The target is a DUF2383 domain-containing protein from Actinomycetota, possibly one domain of a longer chain, and the binder is a 66-residue minibinder with three helices. All structures here are computed, and every change in binding is a prediction about the modelled interface rather than a measurement.

Target sequence: MATKADFTDEEWKAMQEGIAGAGMYVAIIDRGFFDSFKEASALSHHLREAHAHSDNVLIRDLATGHDKPFGMTASPAEIEQSTVATLEQAVAILEAKSPEDLTAYRQLVTEVAQSVAEAAKGVSPQENQALDHVRAALGSSG

Starting binder: SDAERAEFSLRLRLLEVVVSYEMNGRDEGAVEEAIADLREQFADLISEETFERMAQMAREFIASLQ

Computed backbone of the complex, before any changes:
Amino acid sequence: MATKADFTDEEWKAMQEGIAGAGMYVAIIDRGFFDSFKEASALSHHLREAHAHSDNVLIRDLATGHDKPFGMTASPAEIEQSTVATLEQAVAILEAKSPEDLTAYRQLVTEVAQSVAEAAKGVSPQENQALDHVRAALGSSG
Amino acid sequence: SDAERAEFSLRLRLLEVVVSYEMNGRDEGAVEEAIADLREQFADLISEETFERMAQMAREFIASLQ
């Protein structure tokens, strides 16, 4: 089982950003501003819960990460593309360095994204599509 | 439009302020520092009136967590 020391700073950041970025993507996509705050709070709650209770040491360490600030003129398409690219990068890193942890990483990202989507009333069609994009990005390696 | 993209980006940055607040010990001073930084960053992109309205919504949500 890998630890933080097995990864470069850049690799670690990509894996952290994959988790929080998936949550933020779902939180921001086609939602009212007030509901987005509830979804951001759900992201925080899920990360803290994973940090405290995951059986996987690597997952616990990744669940303490911080969001990367986006640019000042980002679009929904750019957030989607960035999220997908970061998840594909995180999966590739884990495939190369710690494939035994990949199932747990996919599960965490999926659970975070789902919890965020469910934090407001009902999961919208746009949120379902975002969840599909997240799942596709995670499954690229099979 | 540039204005729509700027407002979308500010929404995202304010969500990140909420996440950071909850992840880093619920430090209200850090929230105000982050909002002040965002005010400077968006000064030429978003009107002061719009910025303050959006920032106040984030503050009100954060207050509701207590």

The binder's first helix makes most of the contacts. Its Phe8, Leu12 and Leu15 lie on a nonpolar target surface that includes Met24, Ile28, Phe70 and Ile79, while Ser9 and Arg13 hydrogen-bond to the backbone of the target loop spanning Phe70 to Ala74. The second helix and the following loop touch target Met72, and the third helix covers target Phe33 and Phe37. Each step mutates the best design so far, called the parent. Mutations are always in the binder.

## Step 1: Arg13Glu, Glu22Lys

Think of Arg13Glu with Glu22Lys as a downgrade to predicted binding. Both reverse a charge on the first helix. Lys22 still hydrogen-bonds to target Ser41, but Glu13 loses arginine's bond to the target Phe70 backbone, and binder Ser9 releases the same loop. Glutamate cannot donate a hydrogen bond to a backbone carbonyl, which may contribute. The parent stays.

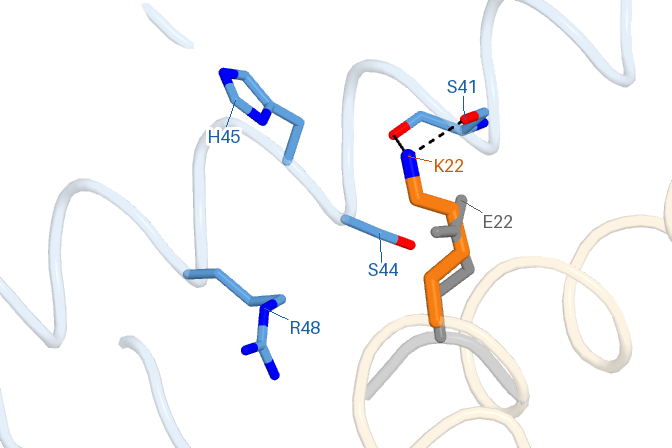
Glu22Lys beside target Ser41, Ser44 and Arg48, with the old side chain gray, the new one orange and target residues blue. The close-ups each come from a single predicted structure, whose polar contacts are dashed; the text counts only contacts that most of the models share.

## Step 2: Ala6Tyr, Leu15Tyr, Met23Gln

So, the Ala6Tyr, Leu15Tyr, Met23Gln variant versus the parent: the variant is predicted to bind far more weakly. Tyr6 adds a contact with target Thr73. Tyr15 reaches the target Gly23 backbone but gives up leucine's contacts with Ile28 and Phe37. Gln23 trades packing against target Ser44, Leu47 and Arg48 for one backbone hydrogen bond. The new polar bonds seem poor compensation for the lost nonpolar fit.

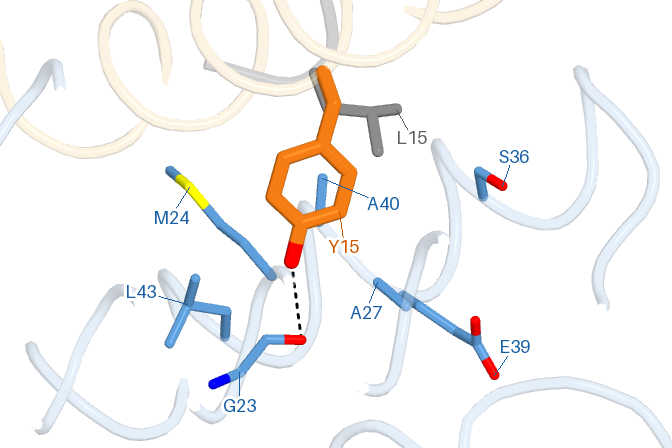
Leu15Tyr among target Gly23, Met24, Ala27, Ser36, Ala40 and Leu43.

## Step 3: Leu12Asn, Glu16Asp, Val18Ala

Owing to Leu12Asn, Glu16Asp and Val18Ala together, the modelled complex weakens sharply. Asn12 keeps target Ile28 but loses Met24 and Phe70, the shorter Asp16 leaves target Lys68, and Ala18 still touches target Phe37. A small polar amide is probably a poor cover for the greasy surface under position 12.

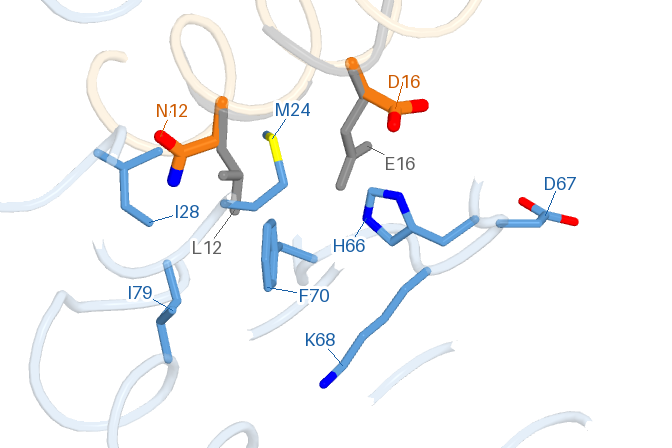
Leu12Asn and Glu16Asp near target Met24, Ile28, Lys68 and Phe70.

## Step 4: Leu12Tyr, Glu22Gly

Comment attached to Leu12Tyr with Glu22Gly: seems to help predicted binding. Tyr12 keeps leucine's contacts with target Met24, Ile28 and Phe70, extends to Ile79 and hydrogen-bonds to His66. Gly22 gives up the bond to target Ser41, against which binder Val18 now rests. A ring that covers more nonpolar surface while offering a hydroxyl is a plausible source of the gain, although the pair is not separated. Both mutations enter the parent.

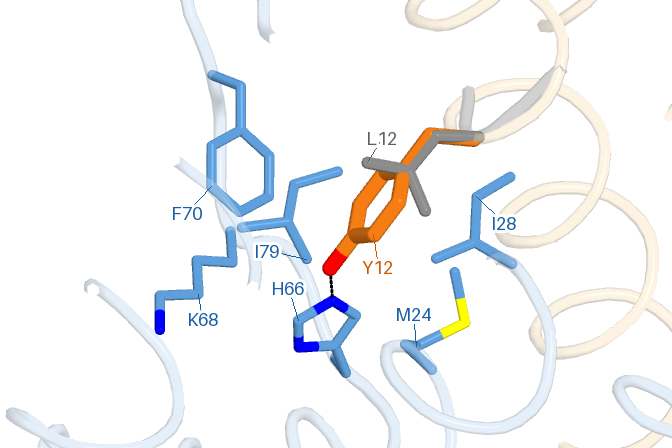
Leu12Tyr among target Met24, Ile28, His66, Phe70 and Ile79.

## Step 5: Phe8Tyr, Arg13Tyr, Phe61Asp

Think of Phe8Tyr, Arg13Tyr and Phe61Asp as a major downgrade to computed binding. Tyr8 keeps the same neighbours, and Tyr13 gains bonds to the backbone of target Phe70 and Gly71. On the third helix, however, Asp61 retains only target Phe37, losing Phe34, Lys38 and Ser41. Replacing a broad ring with a short carboxylate beside aromatic residues is likely costly.

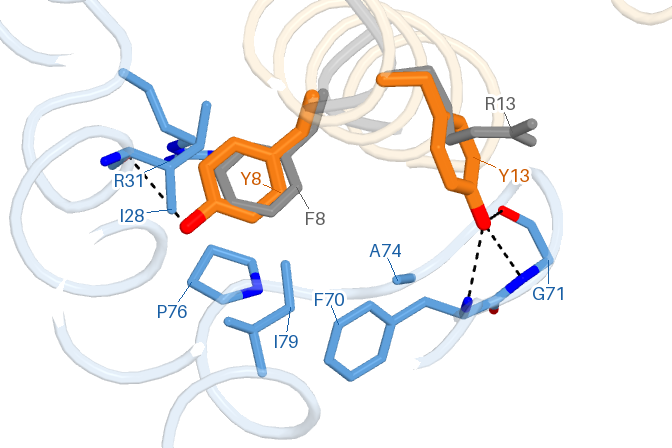
Phe8Tyr and Arg13Tyr near target Ile28, Phe70, Gly71, Pro76 and Ile79.

## Step 6: Leu45Tyr, Phe61Tyr

So, Leu45Tyr with Phe61Tyr versus the parent: the variant is expected to bind tighter. Tyr45, in the loop after the second helix, touches target Thr73 as well as Met72. Tyr61 preserves phenylalanine's packing and adds a hydrogen bond to target Ser41. Binder Tyr12 also bonds to target Asp67, while the salt bridge from binder Arg5 to target Glu78 lapses. Both mutations add to existing contacts, which may explain the gain, and both are carried forward.

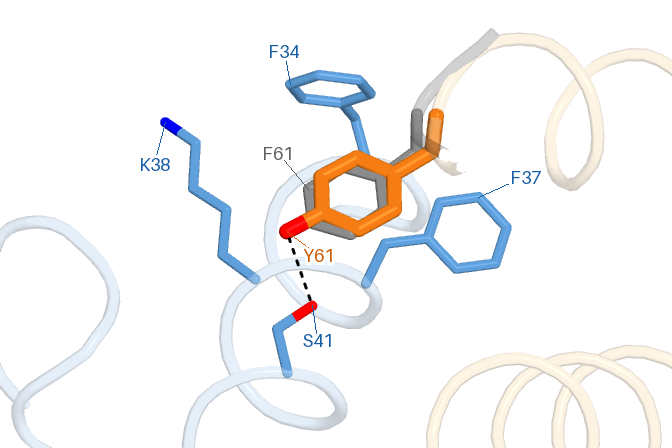
Phe61Tyr against target Phe34, Phe37, Lys38 and Ser41.

## Step 7: Tyr12Leu, Val18Leu

Owing to Tyr12Leu and Val18Leu, the complex is predicted to weaken greatly. Leu12 holds only target Phe70, losing Met24, Ile28, Ile79 and the bond to Asp67. Leu18 meets the same target Phe37 and Ala40 as valine, so its extra bulk finds no new partner. The contacts point mainly to the missing tyrosine.

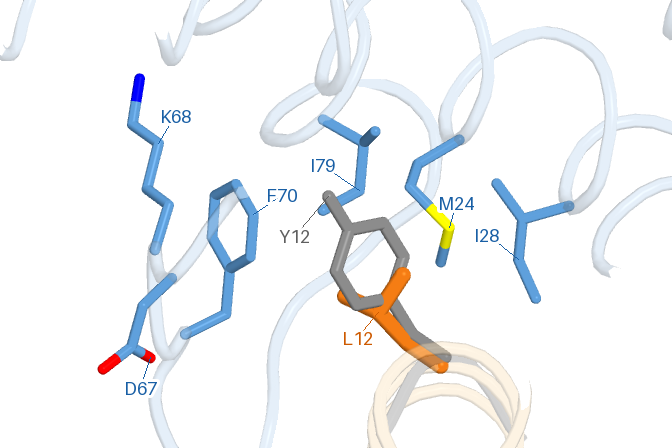
Tyr12Leu near target Met24, Ile28, Asp67, Phe70 and Ile79.

## Step 8: Ser9Ala, Tyr12Leu, Tyr45Leu

Comment attached to Ser9Ala, Tyr12Leu and Tyr45Leu: they seem to hurt modelled binding. Without a hydroxyl, Ala9 loses the bonds to the backbone of target Met72 and Ala74. Leu12 drops target Ile28, Ile79 and Asp67, and Leu45 drops target Thr73. Binder Arg5 regains its salt bridge, evidently without making up the difference.

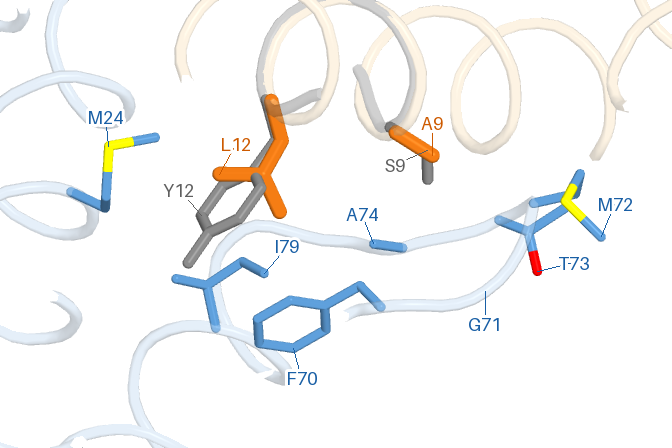
Tyr12Leu and Ser9Ala beside target Met24, Phe70, Met72 and Ala74.

## Step 9: Tyr12Leu, Leu15Ala

Think of Tyr12Leu with Leu15Ala as a steep downgrade to expected binding. Leu12 again misses target Ile79 and Asp67. Leu15 sits at the centre of the interface, against target Met24, Ala27, Ile28, Ser36, Phe37 and Ala40, whereas alanine reaches only Phe37. Shrinking these neighbouring side chains probably leaves the core underfilled.

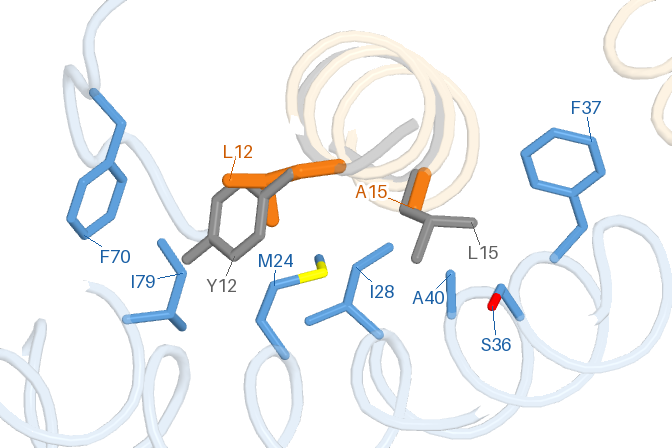
Leu15Ala and Tyr12Leu among target Met24, Ile28, Phe37, Ala40 and Phe70.

## Step 10: Arg13Val, Tyr45Val

So, Arg13Val with Tyr45Val versus the parent: the variant binds more weakly in the prediction. Val13 touches target Lys68 but cannot replace arginine's bond to the Phe70 backbone. Val45 only grazes target Met72 and no longer reaches Thr73. Both short side chains appear to loosen the hold on this loop.

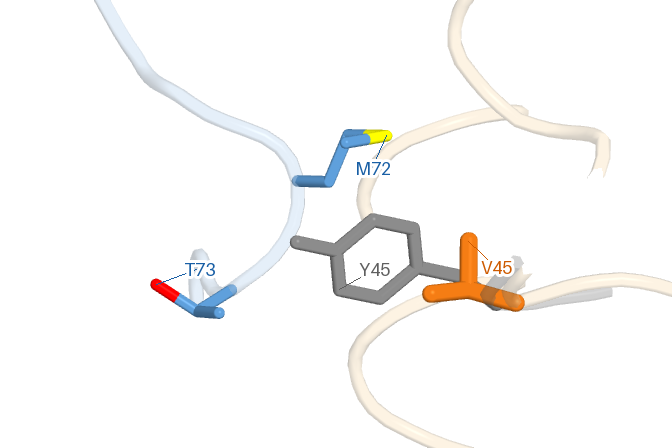
Tyr45Val next to target Met72 and Thr73.

## Step 11: Arg11Met, Val19Ile, Phe42Val

Owing to Arg11Met, Val19Ile and Phe42Val, the computed complex weakens considerably. Met11 adds target Phe37 but loses a bond to the Asp30 backbone. Ile19 exchanges target Ser44 for Met24, and Val42, on the second helix, still touches target Met72. Binder Tyr12 also loses its bond to target Asp67. These modest changes do not readily explain so large a drop.

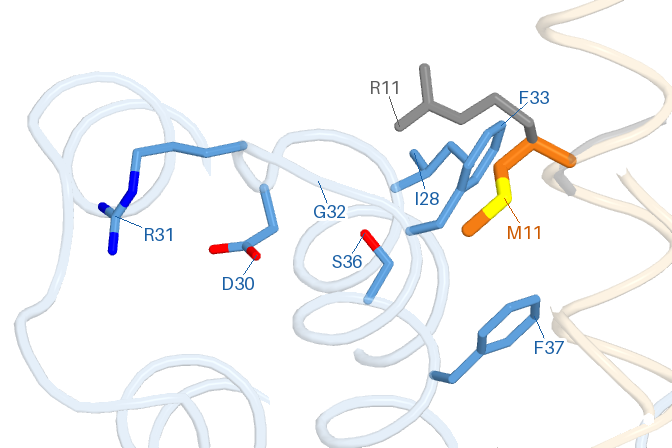
Arg11Met near target Ile28, Asp30, Phe33 and Phe37.

## Step 12: Tyr12Asn, Glu16Tyr

Comment attached to Tyr12Asn with Glu16Tyr: seems to hurt predicted binding badly. Tyr16 removes a negative charge near target Asp67 and bonds to the Gly65 backbone. But Asn12 keeps only target Ile28, and binder Leu15 slips off target Met24, Ala27 and Ile28. Charge relief at the edge apparently cannot offset a disturbed core.

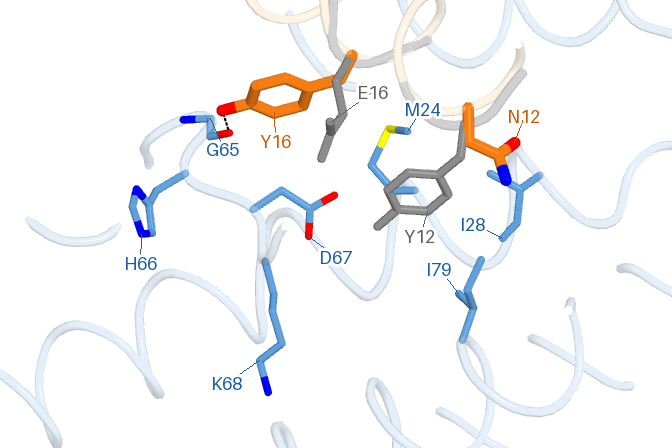
Tyr12Asn and Glu16Tyr near target Met24, Ile28, Gly65 and Asp67.

## Step 13: Tyr12Ala, Met57Glu

Think of Tyr12Ala with Met57Glu as a large downgrade to modelled binding. Ala12 retains target Ile28 and Phe70 but loses Met24, Ile79 and Asp67. Glu57, on the third helix, touches target Phe34 and Phe37 as well as Phe33, yet places a charge against nonpolar rings. Either mutation could be responsible.

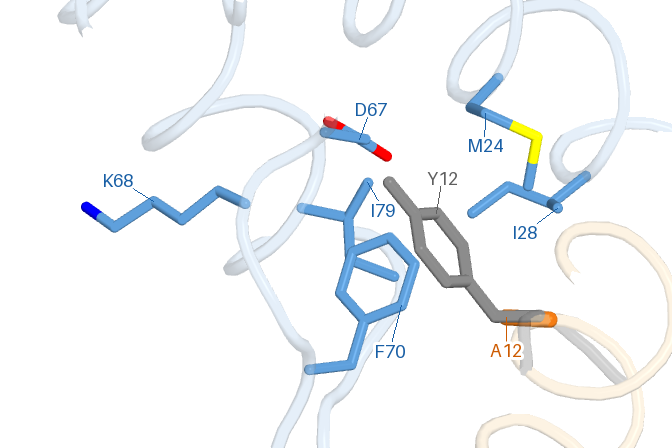
Tyr12Ala among target Met24, Ile28, Asp67, Phe70 and Ile79.

## Step 14: Phe8Tyr, Ser9Thr, Val19Ile

So, the Phe8Tyr, Ser9Thr, Val19Ile variant versus the parent: predicted binding is much weaker. All three conservative mutations keep their old contacts, with Tyr8 adding a bond to the target Ile28 backbone and Ile19 adding target Met24. Binder Tyr12 loses target Asp67, and binder Glu16 leaves target Met24. Crowding is possible, but the contacts give no clear explanation.

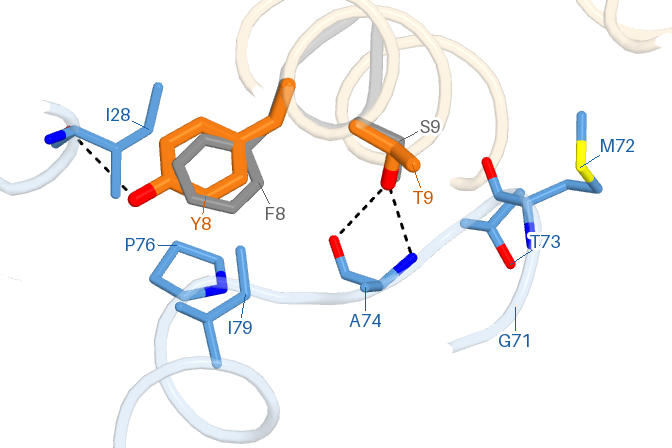
Phe8Tyr and Ser9Thr beside target Ile28, Met72, Ala74, Pro76 and Ile79.

## Step 15: Glu7Arg, Arg26Gly, Ala58Leu

Owing to Glu7Arg, Arg26Gly and Ala58Leu, the complex is predicted to strengthen. Neither position 7, on the first helix, nor loop position 26 has a steady target contact before or after. Leu58, on the third helix, offers target Phe37 a larger nonpolar side chain than alanine. Elsewhere, binder Arg11 bonds to target Ser36, and the binder Met23 backbone to target Arg48. The gain may come from snugger packing or an indirect shift. All three mutations join the parent.

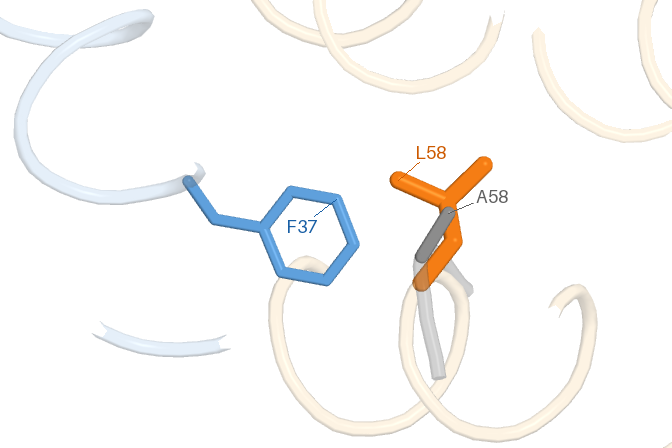
Ala58Leu against target Phe37.

## Step 16: Arg5Ile, Leu14Val

Comment attached to Arg5Ile with Leu14Val: seems to hurt computed binding. Ile5 still touches target Thr73 but loses the bond to its backbone, the Ser75 contact and the Glu78 salt bridge. Val14 settles against target Phe37, which leucine only brushes. The loss of polar links at the start of the helix is the likelier cause.

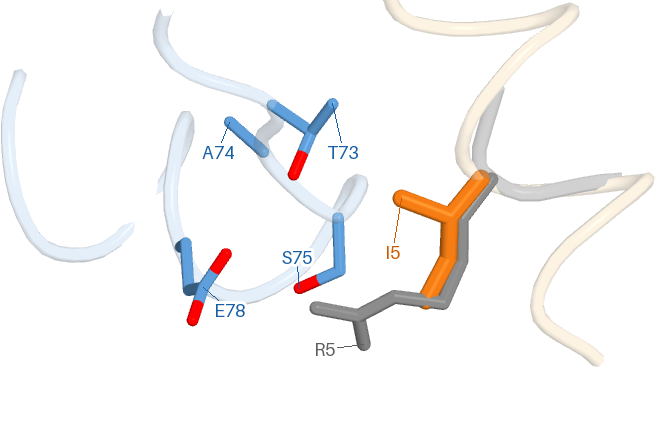
Arg5Ile near target Thr73, Ser75 and Glu78.

## Step 17: Ala6Gln, Leu14Phe, Tyr61Lys

Think of Ala6Gln, Leu14Phe and Tyr61Lys as a severe downgrade to predicted binding. Gln6 remains peripheral, and Phe14 lies against target Phe37. Lys61 loses target Phe34, Lys38 and both of tyrosine's hydrogen bonds, to Ser41 and the Phe37 backbone. Together with Asp61 in step 5, this suggests that a charged side chain of either sign is a poor substitute for the ring.

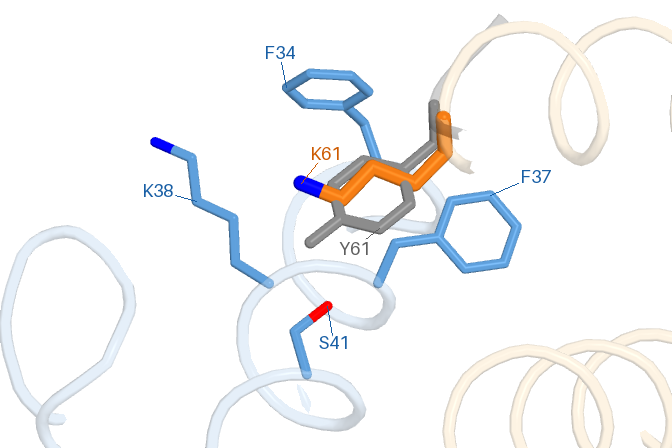
Tyr61Lys near target Phe34, Phe37, Lys38 and Ser41.

## Step 18: Arg5Val, Arg11Val

So, Arg5Val with Arg11Val versus the parent: the variant is expected to bind more weakly. Val5 touches target Thr73 and Ala74 but cannot pair with Glu78. Val11 stays on target Ile28 and Phe33 without bonding to Ser36. Arginine can pack with its stem and bond with its tip, and valine seems to replace only the first role.

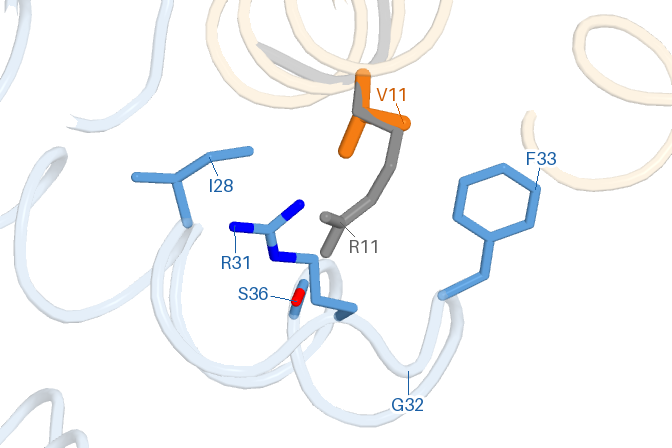
Arg11Val beside target Ile28, Phe33 and Ser36.

## Step 19: Arg11Tyr, Tyr12Asn, Arg13Asn

Owing to Arg11Tyr, Tyr12Asn and Arg13Asn, the modelled complex weakens markedly. Tyr11 preserves arginine's contacts and adds a bond to the target Gly32 backbone. Asn12, however, loses target Met24, Ile79 and Asp67, and Asn13 makes no steady contact. The losses at 12 and 13 probably dominate, and the parent stays.

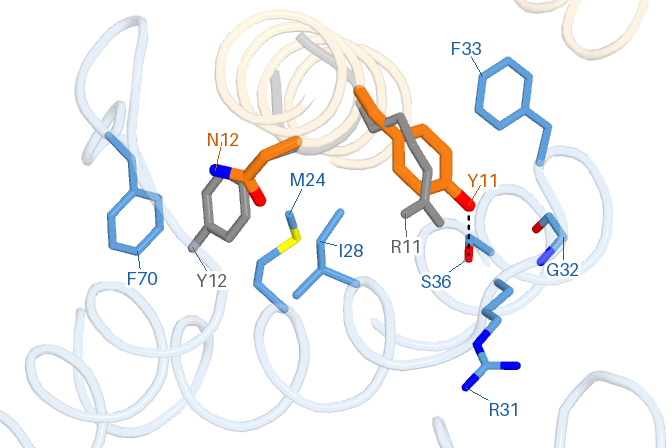
Arg11Tyr and Tyr12Asn among target Ile28, Gly32, Phe33, Ser36 and Phe70.

## The resulting design

The best design is the parent from step 15, carrying Glu7Arg, Leu12Tyr, Glu22Gly, Arg26Gly, Leu45Tyr, Ala58Leu and Phe61Tyr. It is predicted to bind far better than the start, with a confidently modelled interface.

Final binder: SDAERARFSLRYRLLEVVVSYGMNGGDEGAVEEAIADLREQFADYISEETFERMAQMLREYIASLQ

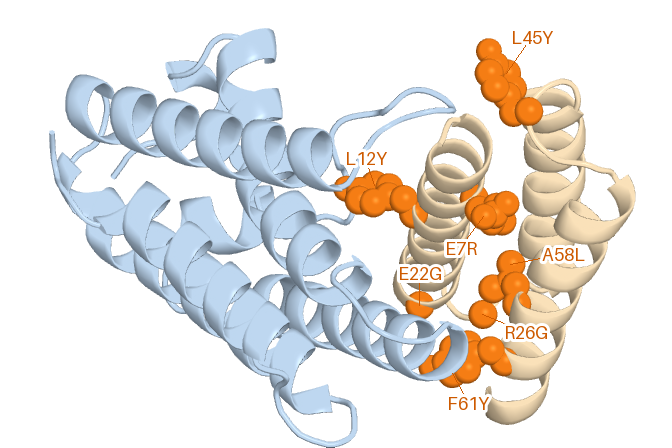
The whole final complex, with the target pale blue, the binder pale orange and side chains that differ from the start as orange spheres.

## What this target wants

Every step combines mutations, so preferences at single positions are inferences. The predictions favor a nonpolar core on the binder's first helix: phenylalanine at 8 against target Ile28, Pro76 and Ile79, leucine at 15 between target Met24 and Phe37, and tyrosine at 12 spanning target Met24, Ile28, Phe70 and Ile79 with its hydroxyl near Asp67. Every variant that replaces Tyr12 has weaker predicted binding. On the third helix, they favor nonpolar residues at 57 and 58 over the target's phenylalanines, and tyrosine at 61 to cover target Phe34 and Phe37 while bonding to Ser41.

Around this core, the predictions favor hydrogen-bond donors: arginine at 5 for target Glu78, at 11 for target Ser36, and at 13, along with serine at 9, for the backbone of the target's Phe70 to Ala74 loop. Tyrosine at 45 covers the same loop. They disfavor smaller side chains at 12 and 15, charges at 57 and 61, and nonpolar replacements for the arginines at 5, 11 and 13. Extra bulk at 8, 15, 18 and 19 appears only in variants predicted to be weaker, and new hydrogen bonds do not seem worth the loss of core packing.